The target is an SMI1/KNR4 family protein from Pasteurellaceae: MQTKFNLYPKEQLPKNFKFPQSYIDLSSNMEKINELEYFPWWFEDPDYENSEIEDSVYLYSKAIEKLTGVADLISFARDGDWAACFKLTDYSGNPRVYVHDLGNEANKYECKDFDEWLAEEIKRAKEH

The starting design is a 64-residue minibinder: HYPYSYNSPDARELRAAIVRSKRLSEEGDKAEVERILEPFLAKFQALGDEYLAVLTKVALVVYA

In silico complex, binder last:
């Protein structure tokens, strides 16, 4: 079972973009996710140069603009065809979350921030 | 995270095609990438295999 994940390489991020602290904390200790009986989202190591496309969140990020029409998104988690993303132009330190179904562009929604997204997904997982 | 779909014969064929497409793209032969991957996309769309269709679309965007 995955216990931590690597953050995206800094060379792939704008100088002013900052991950929210709760996402950083989760990257080093996934216990709150791993204690759940079911959680469908996958947080991945973004080392895309040696990764298979099916294993890489970063390679999906390269396709997101073409598939959704929305620029500057970077995915931070996947659930099958679904990608949860930050927008790289959001410099607030607590960026808004954009969730897209890459198989159906009409299926999309937003969350105010990572904490809201994570809380809702944990709630959904518990009700599964 | 994809144990069922990832290990099917169709998924294995697609994976091999994606590996070839990465190499062809690095060599600049993007037309061949399209020739190899487009039939997979058509197949998975016809079968209703949304996951493999999306994976094929992503590979086309990245490598073609």
């Amino acid at each position: 079972m995955q216990t931590k994940f690597n953050l995206y390489p800094k060379e792939q991020l704008p100088k002013n973009f900052k991950f929210p602290q709760s996402y950083i904390d989760l990257s080093s200790n996934m216990e709150k996710i791993n204690e759940l009986e079911y959680f469908p989202w996958w947080f991945e190591d973004p080392d895309y140069e040696n990764s298979e496309i099916e294993d890489s969140v970063y390679l999906y990020s390269k396709a997101i603009e073409k598939l959704t029409g929305v620029a500057d998104l970077i995915s931070f988690a996947r659930d099958g065809d679904w990608a949860a993303c930050f927008k790289l132009t959001d410099y607030s330190g607590n960026p808004r979350v954009y969730v897209h179904d890459l198989g159906n562009e009409a299926n999309k929604y937003e969350c105010k921030d990572f904490d809201e997204w994570l809380a809702e997904e944990i709630k959904r997982a518990k009700e599964h | 995270h994809y144990p069922y779909s990832y290990n099917s014969p169709d998924a294995r064929e697609l994976r091999a095609a994606i590996v070839r497409s990465k190499r062809l793209s690095e060599e600049g032969d993007k037309a061949e990438v399209e020739r190899i991957l487009e039939p997979f996309l058509a197949k998975f769309q016809a079968l209703g295999d949304e996951y493999l269709a999306v994976l094929t679309k992503v590979a086309l965007v990245v490598y073609a």

The site on the target combines a largely nonpolar patch (Ile53, Leu59, Tyr60, Ala63, Leu67 and Leu102) with acidic residues, including Glu54 and Asp81. The binder lays its third helix across this surface, while its first helix and opening loop reach toward target Glu54 and Trp42.

All structures are computed, and each effect on binding is a judgment drawn from the modelled interface rather than a measurement. Every mutant is made from the best design so far, the template, and substitutions always refer to the binder.

## Mutant 1

R15H changes an arginine salt-bridged to target Glu54, E50Y a glutamate near target Asp81 and Asp101, and V62A a valine grazing target Leu59 and Lys62. Predicted association is disfavored relative to the template. No reliable pose emerges, so the lost salt bridge is only a possible cause.

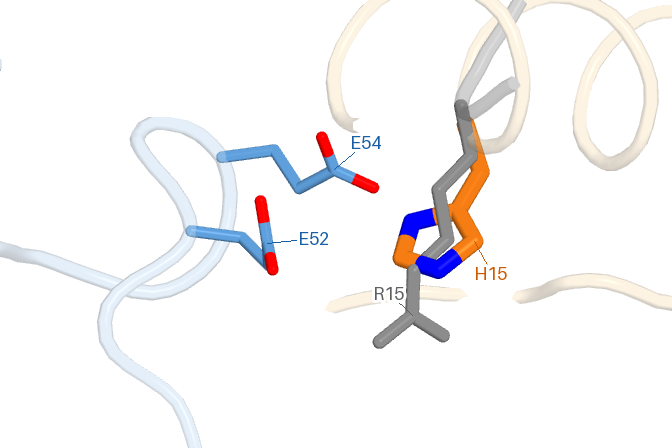
R15H is shown near target Glu52 and Glu54, with the old side chain gray, the new one orange and target residues blue. Only one of the repeated predictions is pictured each time, with dashes for its possible hydrogen bonds; the description keeps to bonds found in a majority of the models.

## Mutant 2

Y51F removes the hydroxyl from a ring resting on target Gly80, and V62I enlarges the valine grazing target Leu59 and Lys62. The pair is predicted to strengthen binding greatly and is carried forward. Phe51 stays on Gly80, while Ile62 packs against target Ile53, Leu59 and Lys62. Its extra carbon plausibly fills a gap, although neither substitution is tested alone.

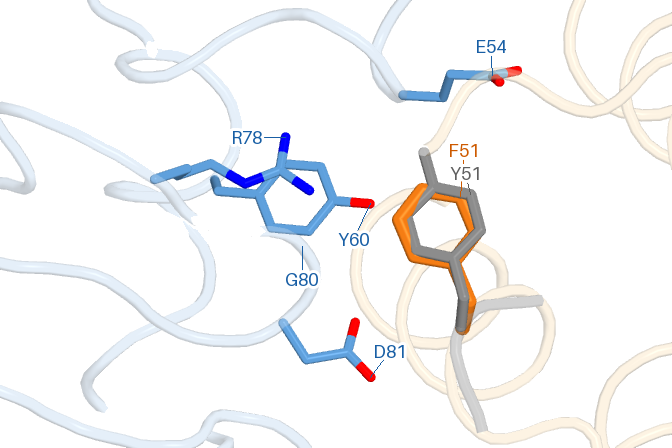
Y51F is shown with target Glu54, Tyr60 and Gly80.

## Mutant 3

V54G, V58R and I62A alter the third helix, where Val54 touches target Asp81 and Leu102, Val58 touches target Ile53, Tyr60 and Ala63, and Ile62 makes its new contacts. Modelled binding is far worse than the template's. The binder finds no dependable placement, probably because two side chains shrink while a long, charged one meets a nonpolar surface.

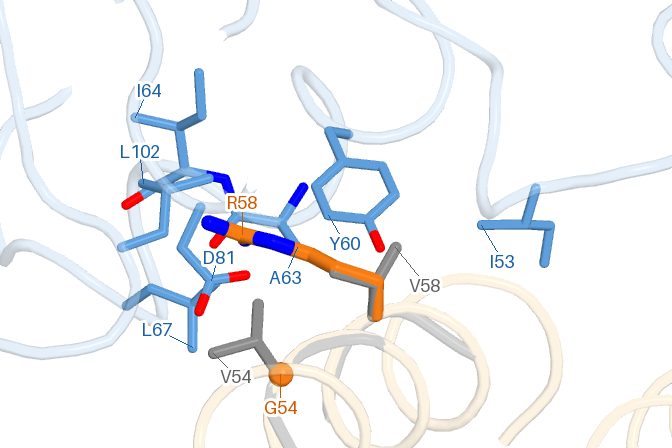
V58R and V54G are overlaid on the earlier pose, near target Tyr60, Ala63 and Leu102.

## Mutant 4

S5K changes a loop serine skimming target Glu54 and Asp55, R15N the arginine paired with Glu54, and V54S the valine on target Asp81 and Leu102. Predicted affinity moves sharply downward, and no pose is secure. Losing a charge pair and nonpolar packing together may be responsible.

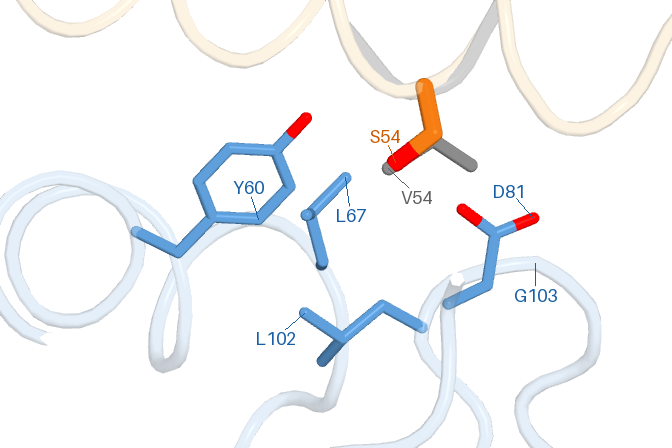
V54S is overlaid on the earlier pose, near target Asp81 and Leu102.

## Mutant 5

Y4I replaces a loop tyrosine lying on target Trp42, and I18K a first-helix isoleucine just reaching target Ile53. The binder is expected to bind much less avidly. Its position is uncertain, but the loss of an aromatic contact and a new charge near Ile53 could both contribute.

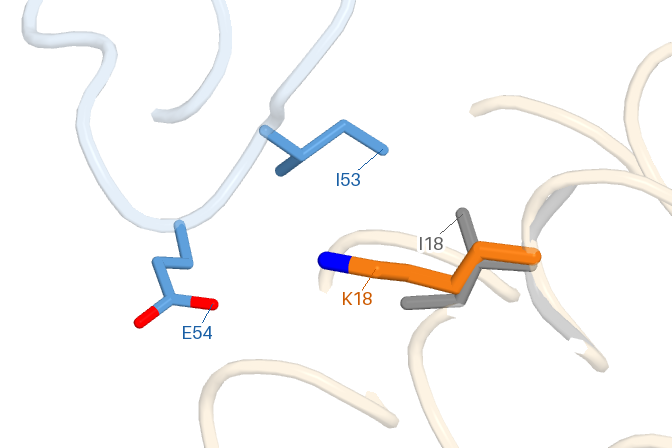
I18K is overlaid on the earlier pose, near target Ile53 and Glu54.

## Mutant 6

I18V and I62V each remove one carbon, the first at a glancing contact with target Ile53, the second against target Ile53, Leu59 and Lys62. Computed association is strongly disfavored. Val18 still grazes Ile53, but Val62 no longer packs against Leu59. Together with mutant 2, this suggests that the reach of Ile62 matters.

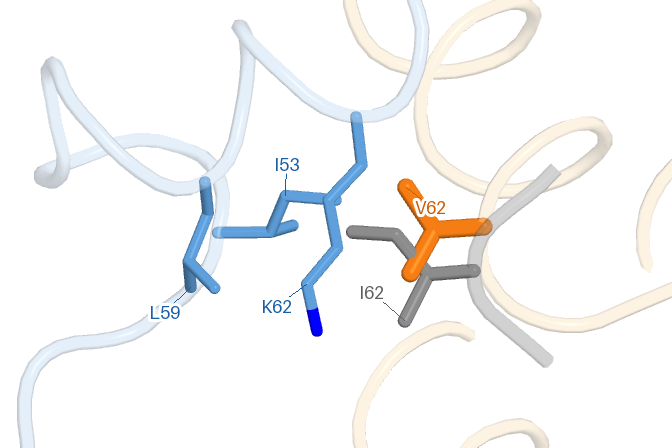
I62V is shown with target Ile53, Leu59 and Lys62.

## Mutant 7

Y4E and Y63L replace tyrosines on target Trp42 and Ile53, respectively, and V58A trims the valine on target Ile53, Tyr60 and Ala63. These substitutions are predicted to weaken binding greatly. Leu63 retains its partner, but Glu4 has no stable contact and Ala58 keeps only Tyr60. The binder shifts and Ile62 leaves target Lys62, consistent with a poorly filled interface.

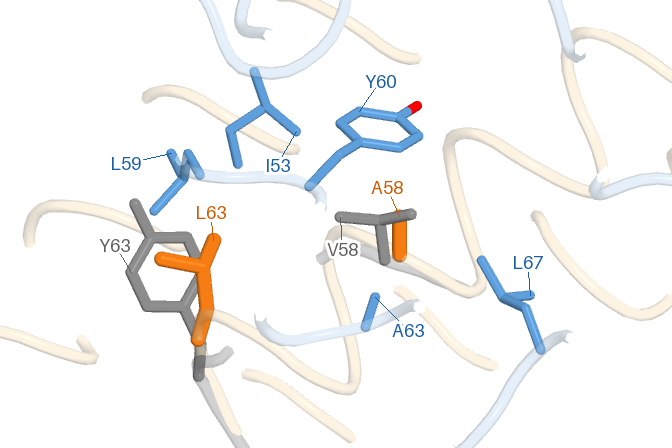
V58A and Y63L are shown with target Ile53, Tyr60 and Ala63.

## Mutant 8

R15S shortens the partner of target Glu54, F51L replaces the ring on target Gly80, and L55V changes a leucine spanning target Ile53, Glu54 and Tyr60. Predicted binding is far worse than the template's. Val55 touches only Glu54. Binder Ser15 hydrogen-bonds to that glutamate and Tyr6 to its backbone, but these bonds apparently cannot repay the lost salt bridge and packing.

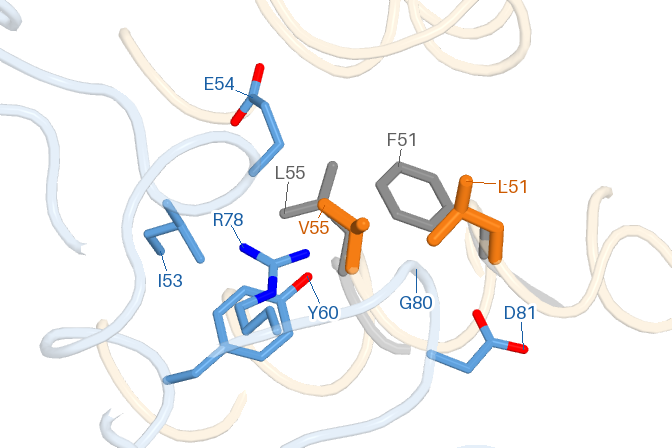
L55V and F51L are shown with target Ile53, Glu54, Tyr60 and Gly80.

## Mutant 9

V58R replaces the valine on target Ile53, Tyr60 and Ala63, and V61R the valine one turn along, on target Ala63 and Lys66. Computed affinity falls steeply, with no trustworthy pose. The arginines are probably too bulky here, and the target's nearby lysines may repel them.

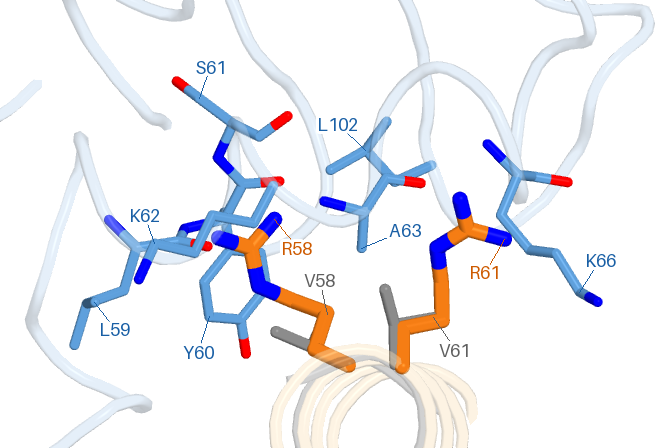
V58R and V61R are overlaid on the earlier pose, near target Tyr60, Ala63 and Lys66.

## Mutant 10

R15A truncates the partner of target Glu54, E50D shortens the acid on target Gly103 near Asp81 and Asp101, and Y63R replaces the ring on target Ile53. Much less avid binding is expected. No pose can be assigned with confidence, but the likely problem is that a salt bridge and an aromatic contact go while the repulsive negative charge stays.

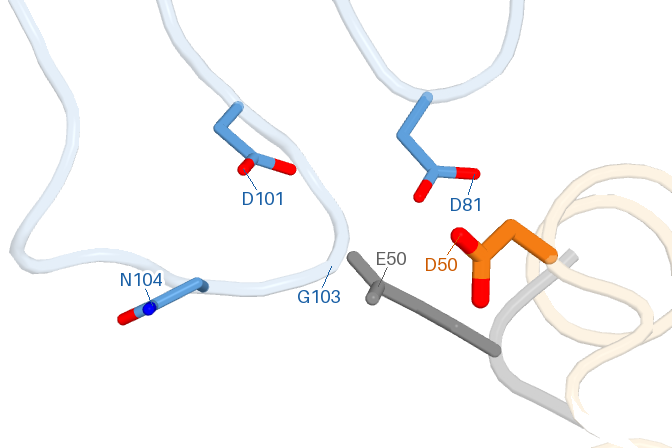
E50D is shown with target Asp81, Asp101 and Gly103.

## Mutant 11

V33A changes a second-helix valine without lasting target contact, E50S the glutamate beside target Asp81 and Asp101, and F51Y the ring on target Gly80. Predicted association is favored over the template, and all three substitutions are carried forward.

Ala33 still makes no stable contact. Ser50 hydrogen-bonds to Asp81, plausibly turning repulsion into attraction, while Tyr51 keeps Gly80 and adds packing and a hydrogen bond to target Glu54. The starting design's tyrosine lacks that bond, so its value may depend on its neighbors.

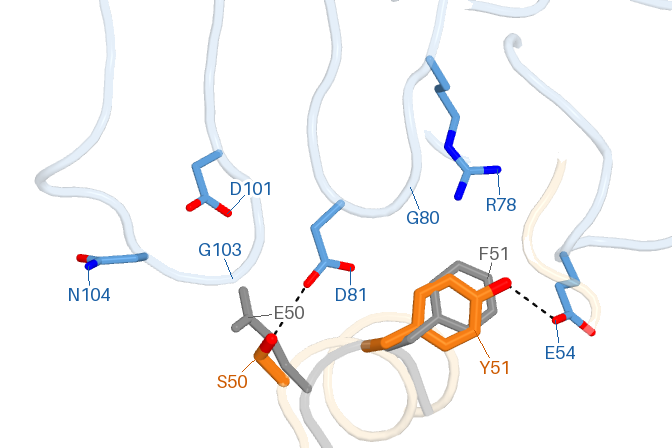
F51Y and E50S are shown with target Glu54, Gly80 and Asp81.

## Mutant 12

L55M changes the leucine on target Ile53, Glu54 and Tyr60, and V61N the valine on target Lys62, Ala63 and Lys66. The pair is predicted to weaken binding. Met55 keeps only Glu54, and Asn61 only Ala63. Leucine's shape seems to fit better, and valine probably suits the hydrocarbon stems of the lysines better than a polar amide does.

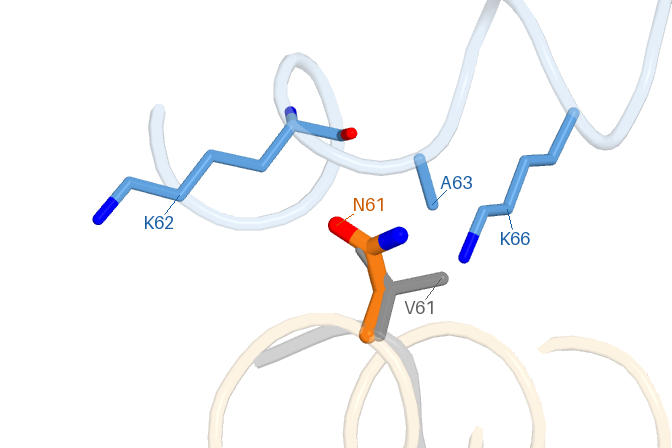
V61N is shown with target Lys62, Ala63 and Lys66.

## Mutant 13

R15F replaces the arginine paired with target Glu54, and V61Q the valine on target Lys62, Ala63 and Lys66. Modelled binding is far worse than the template's. Phe15 packs against Glu54 without balancing its charge, and Gln61 misses Lys62. Binder Tyr51 also leaves Glu54, while Ile18 gains and Tyr63 loses packing on target Ile53. The weaker hold on Glu54 probably contributes.

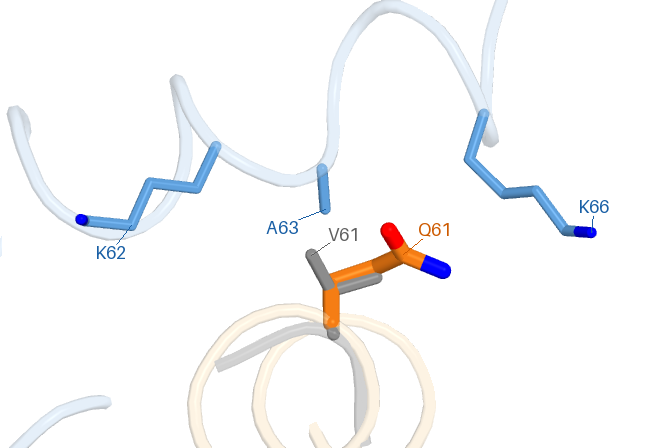
V61Q is shown with target Lys62, Ala63 and Lys66.

## Mutant 14

V58L enlarges the valine on target Ile53, Tyr60 and Ala63, and A59F an alanine just brushing Ile53. Predicted affinity drops sharply. Leu58 trades Ile53 for target Leu67, Phe59 settles on Ile53, and the binder moves. Despite gains elsewhere, Tyr51 loses target Glu54 and Leu55 loses Ile53, suggesting that added bulk unseats the helix.

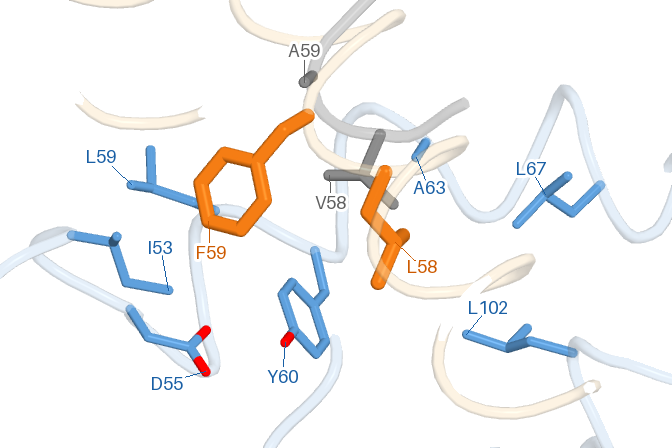
V58L and A59F are shown with target Ile53, Tyr60 and Leu67.

## Mutant 15

V54A shrinks the valine on target Tyr60, Asp81 and Leu102, while V58I extends the one on target Ile53, Tyr60 and Ala63. The binder is expected to bind far less avidly. Ala54 loses Tyr60, whereas Ile58 keeps all three partners. A gap at 54 or crowding at 58 could explain the result.

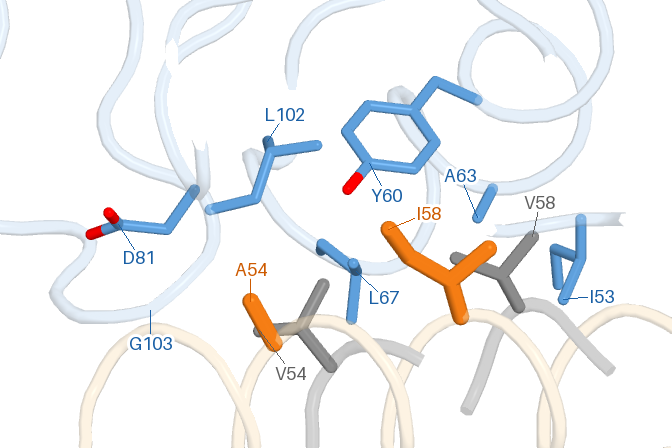
V58I and V54A are shown with target Ile53, Tyr60 and Leu102.

## Mutant 16

H1R changes a histidine skimming target Pro40 and Trp42, L55Q the leucine on target Ile53, Glu54 and Tyr60, and K57R a lysine on target Leu67. Computed association is disfavored. Arg1 rests on Trp42 and Arg57 on Leu67, but Gln55 retains only Glu54, which binder Tyr51 releases. A polar residue at 55 seems poorly matched to the nonpolar patch.

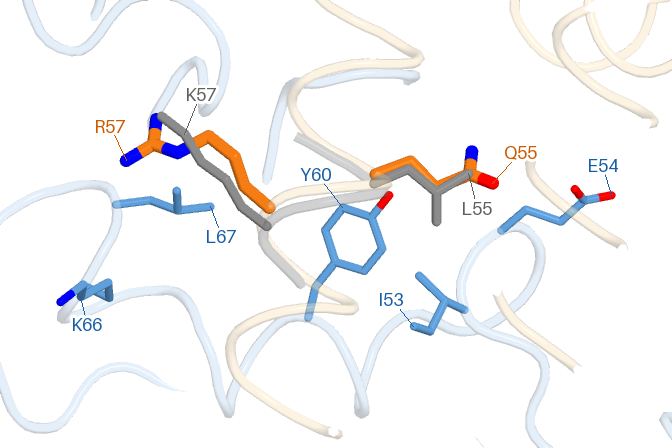
L55Q and K57R are shown with target Ile53, Glu54, Tyr60 and Leu67.

## Mutant 17

P3L replaces a proline grazing target Trp42 and Asp55, K57R the lysine on target Leu67, and V58M the valine on target Ile53, Tyr60 and Ala63. The set is predicted to weaken binding greatly. Leu3 has no lasting contact, while Arg57 and Met58 keep the old partners. Binder Leu55 loses Tyr60, perhaps through crowding by methionine, but the contacts hardly explain so large an effect.

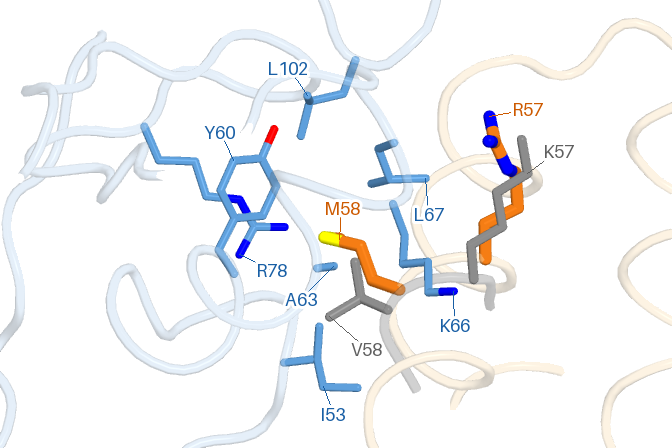
V58M and K57R are shown with target Tyr60, Ala63 and Leu67.

## Mutant 18

Y2E changes a tyrosine brushing target Pro40 and Trp42, Y51A the ring on target Glu54 and Gly80, and L55F the leucine on target Ile53, Glu54 and Tyr60. Predicted binding is far worse than the template's. In a shifted pose, Glu2 grazes target Tyr38 and His128, Ala51 keeps only Gly80, and Phe55 meets target Tyr60 and Arg78. Ile62 loses target Leu59, so the disturbance seems to spread along the helix.

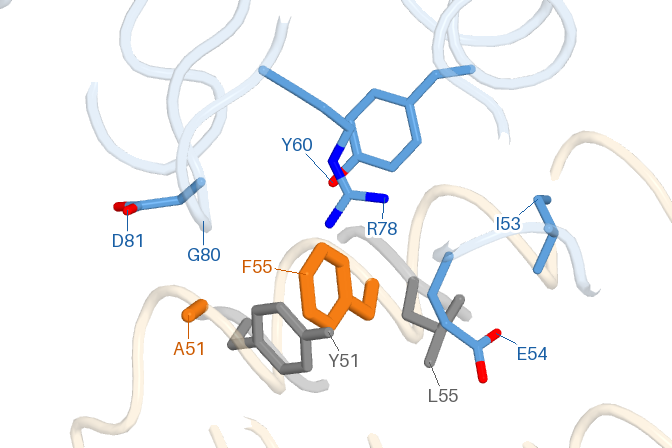
L55F and Y51A are shown with target Glu54, Tyr60, Arg78 and Gly80.

## Mutant 19

H1K replaces the histidine skimming target Pro40 and Trp42, and R15N the arginine paired with target Glu54. Computed affinity moves far downward. Lys1 finds no stable partner, Asn15 only brushes target Glu52 and Glu54, and Tyr51 lets go of Glu54. Since His1 makes so little contact, the lost salt bridge is the likelier cause.

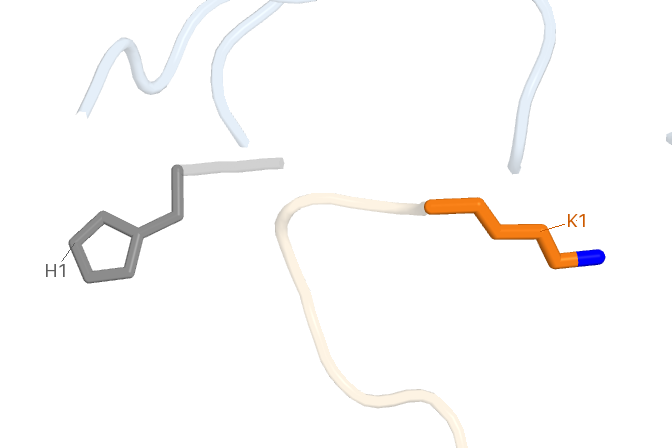
H1K is shown with the old binder overlaid on the new pose and no target residue near enough to draw.

## The resulting design

The best design is mutant 11, which is predicted to bind far better than the start. It carries V33A, E50S and V62I, with position 51 restored to tyrosine.

Its sequence is: HYPYSYNSPDARELRAAIVRSKRLSEEGDKAEAERILEPFLAKFQALGDSYLAVLTKVALVIYA

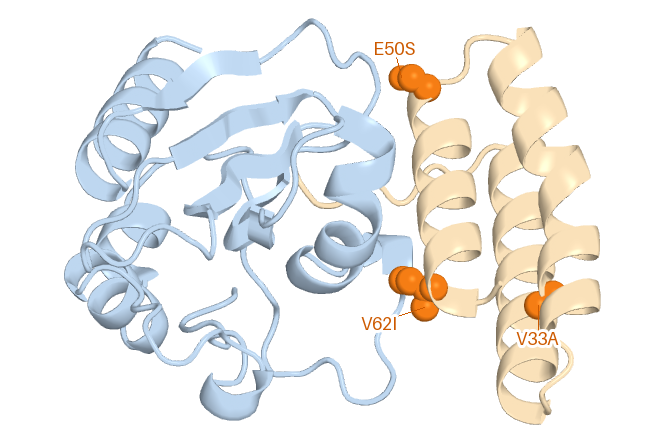
The final complex shows the target in pale blue and the binder in pale orange, with side chains that differ from the start as orange spheres.

The predictions favor a binder helix with closely fitted aliphatic side chains: Val54, Leu55 and Val58 around target Tyr60, Val61 against target Ala63 and its neighboring lysines, and Ile62 reaching target Ile53 and Leu59. Binder Lys57 and Tyr63 add packing on target Leu67 and Ile53. The acidic residues appear to want complementary partners, with Arg15 and Tyr51 engaging target Glu54 and a small, neutral Ser50 bonding to target Asp81.

The same predictions argue against removing Arg15, keeping an acid at 50, resizing Val58, or putting polar or charged residues at 54, 55, 58 and 61. Because every mutant combines substitutions, each of these preferences remains an inference.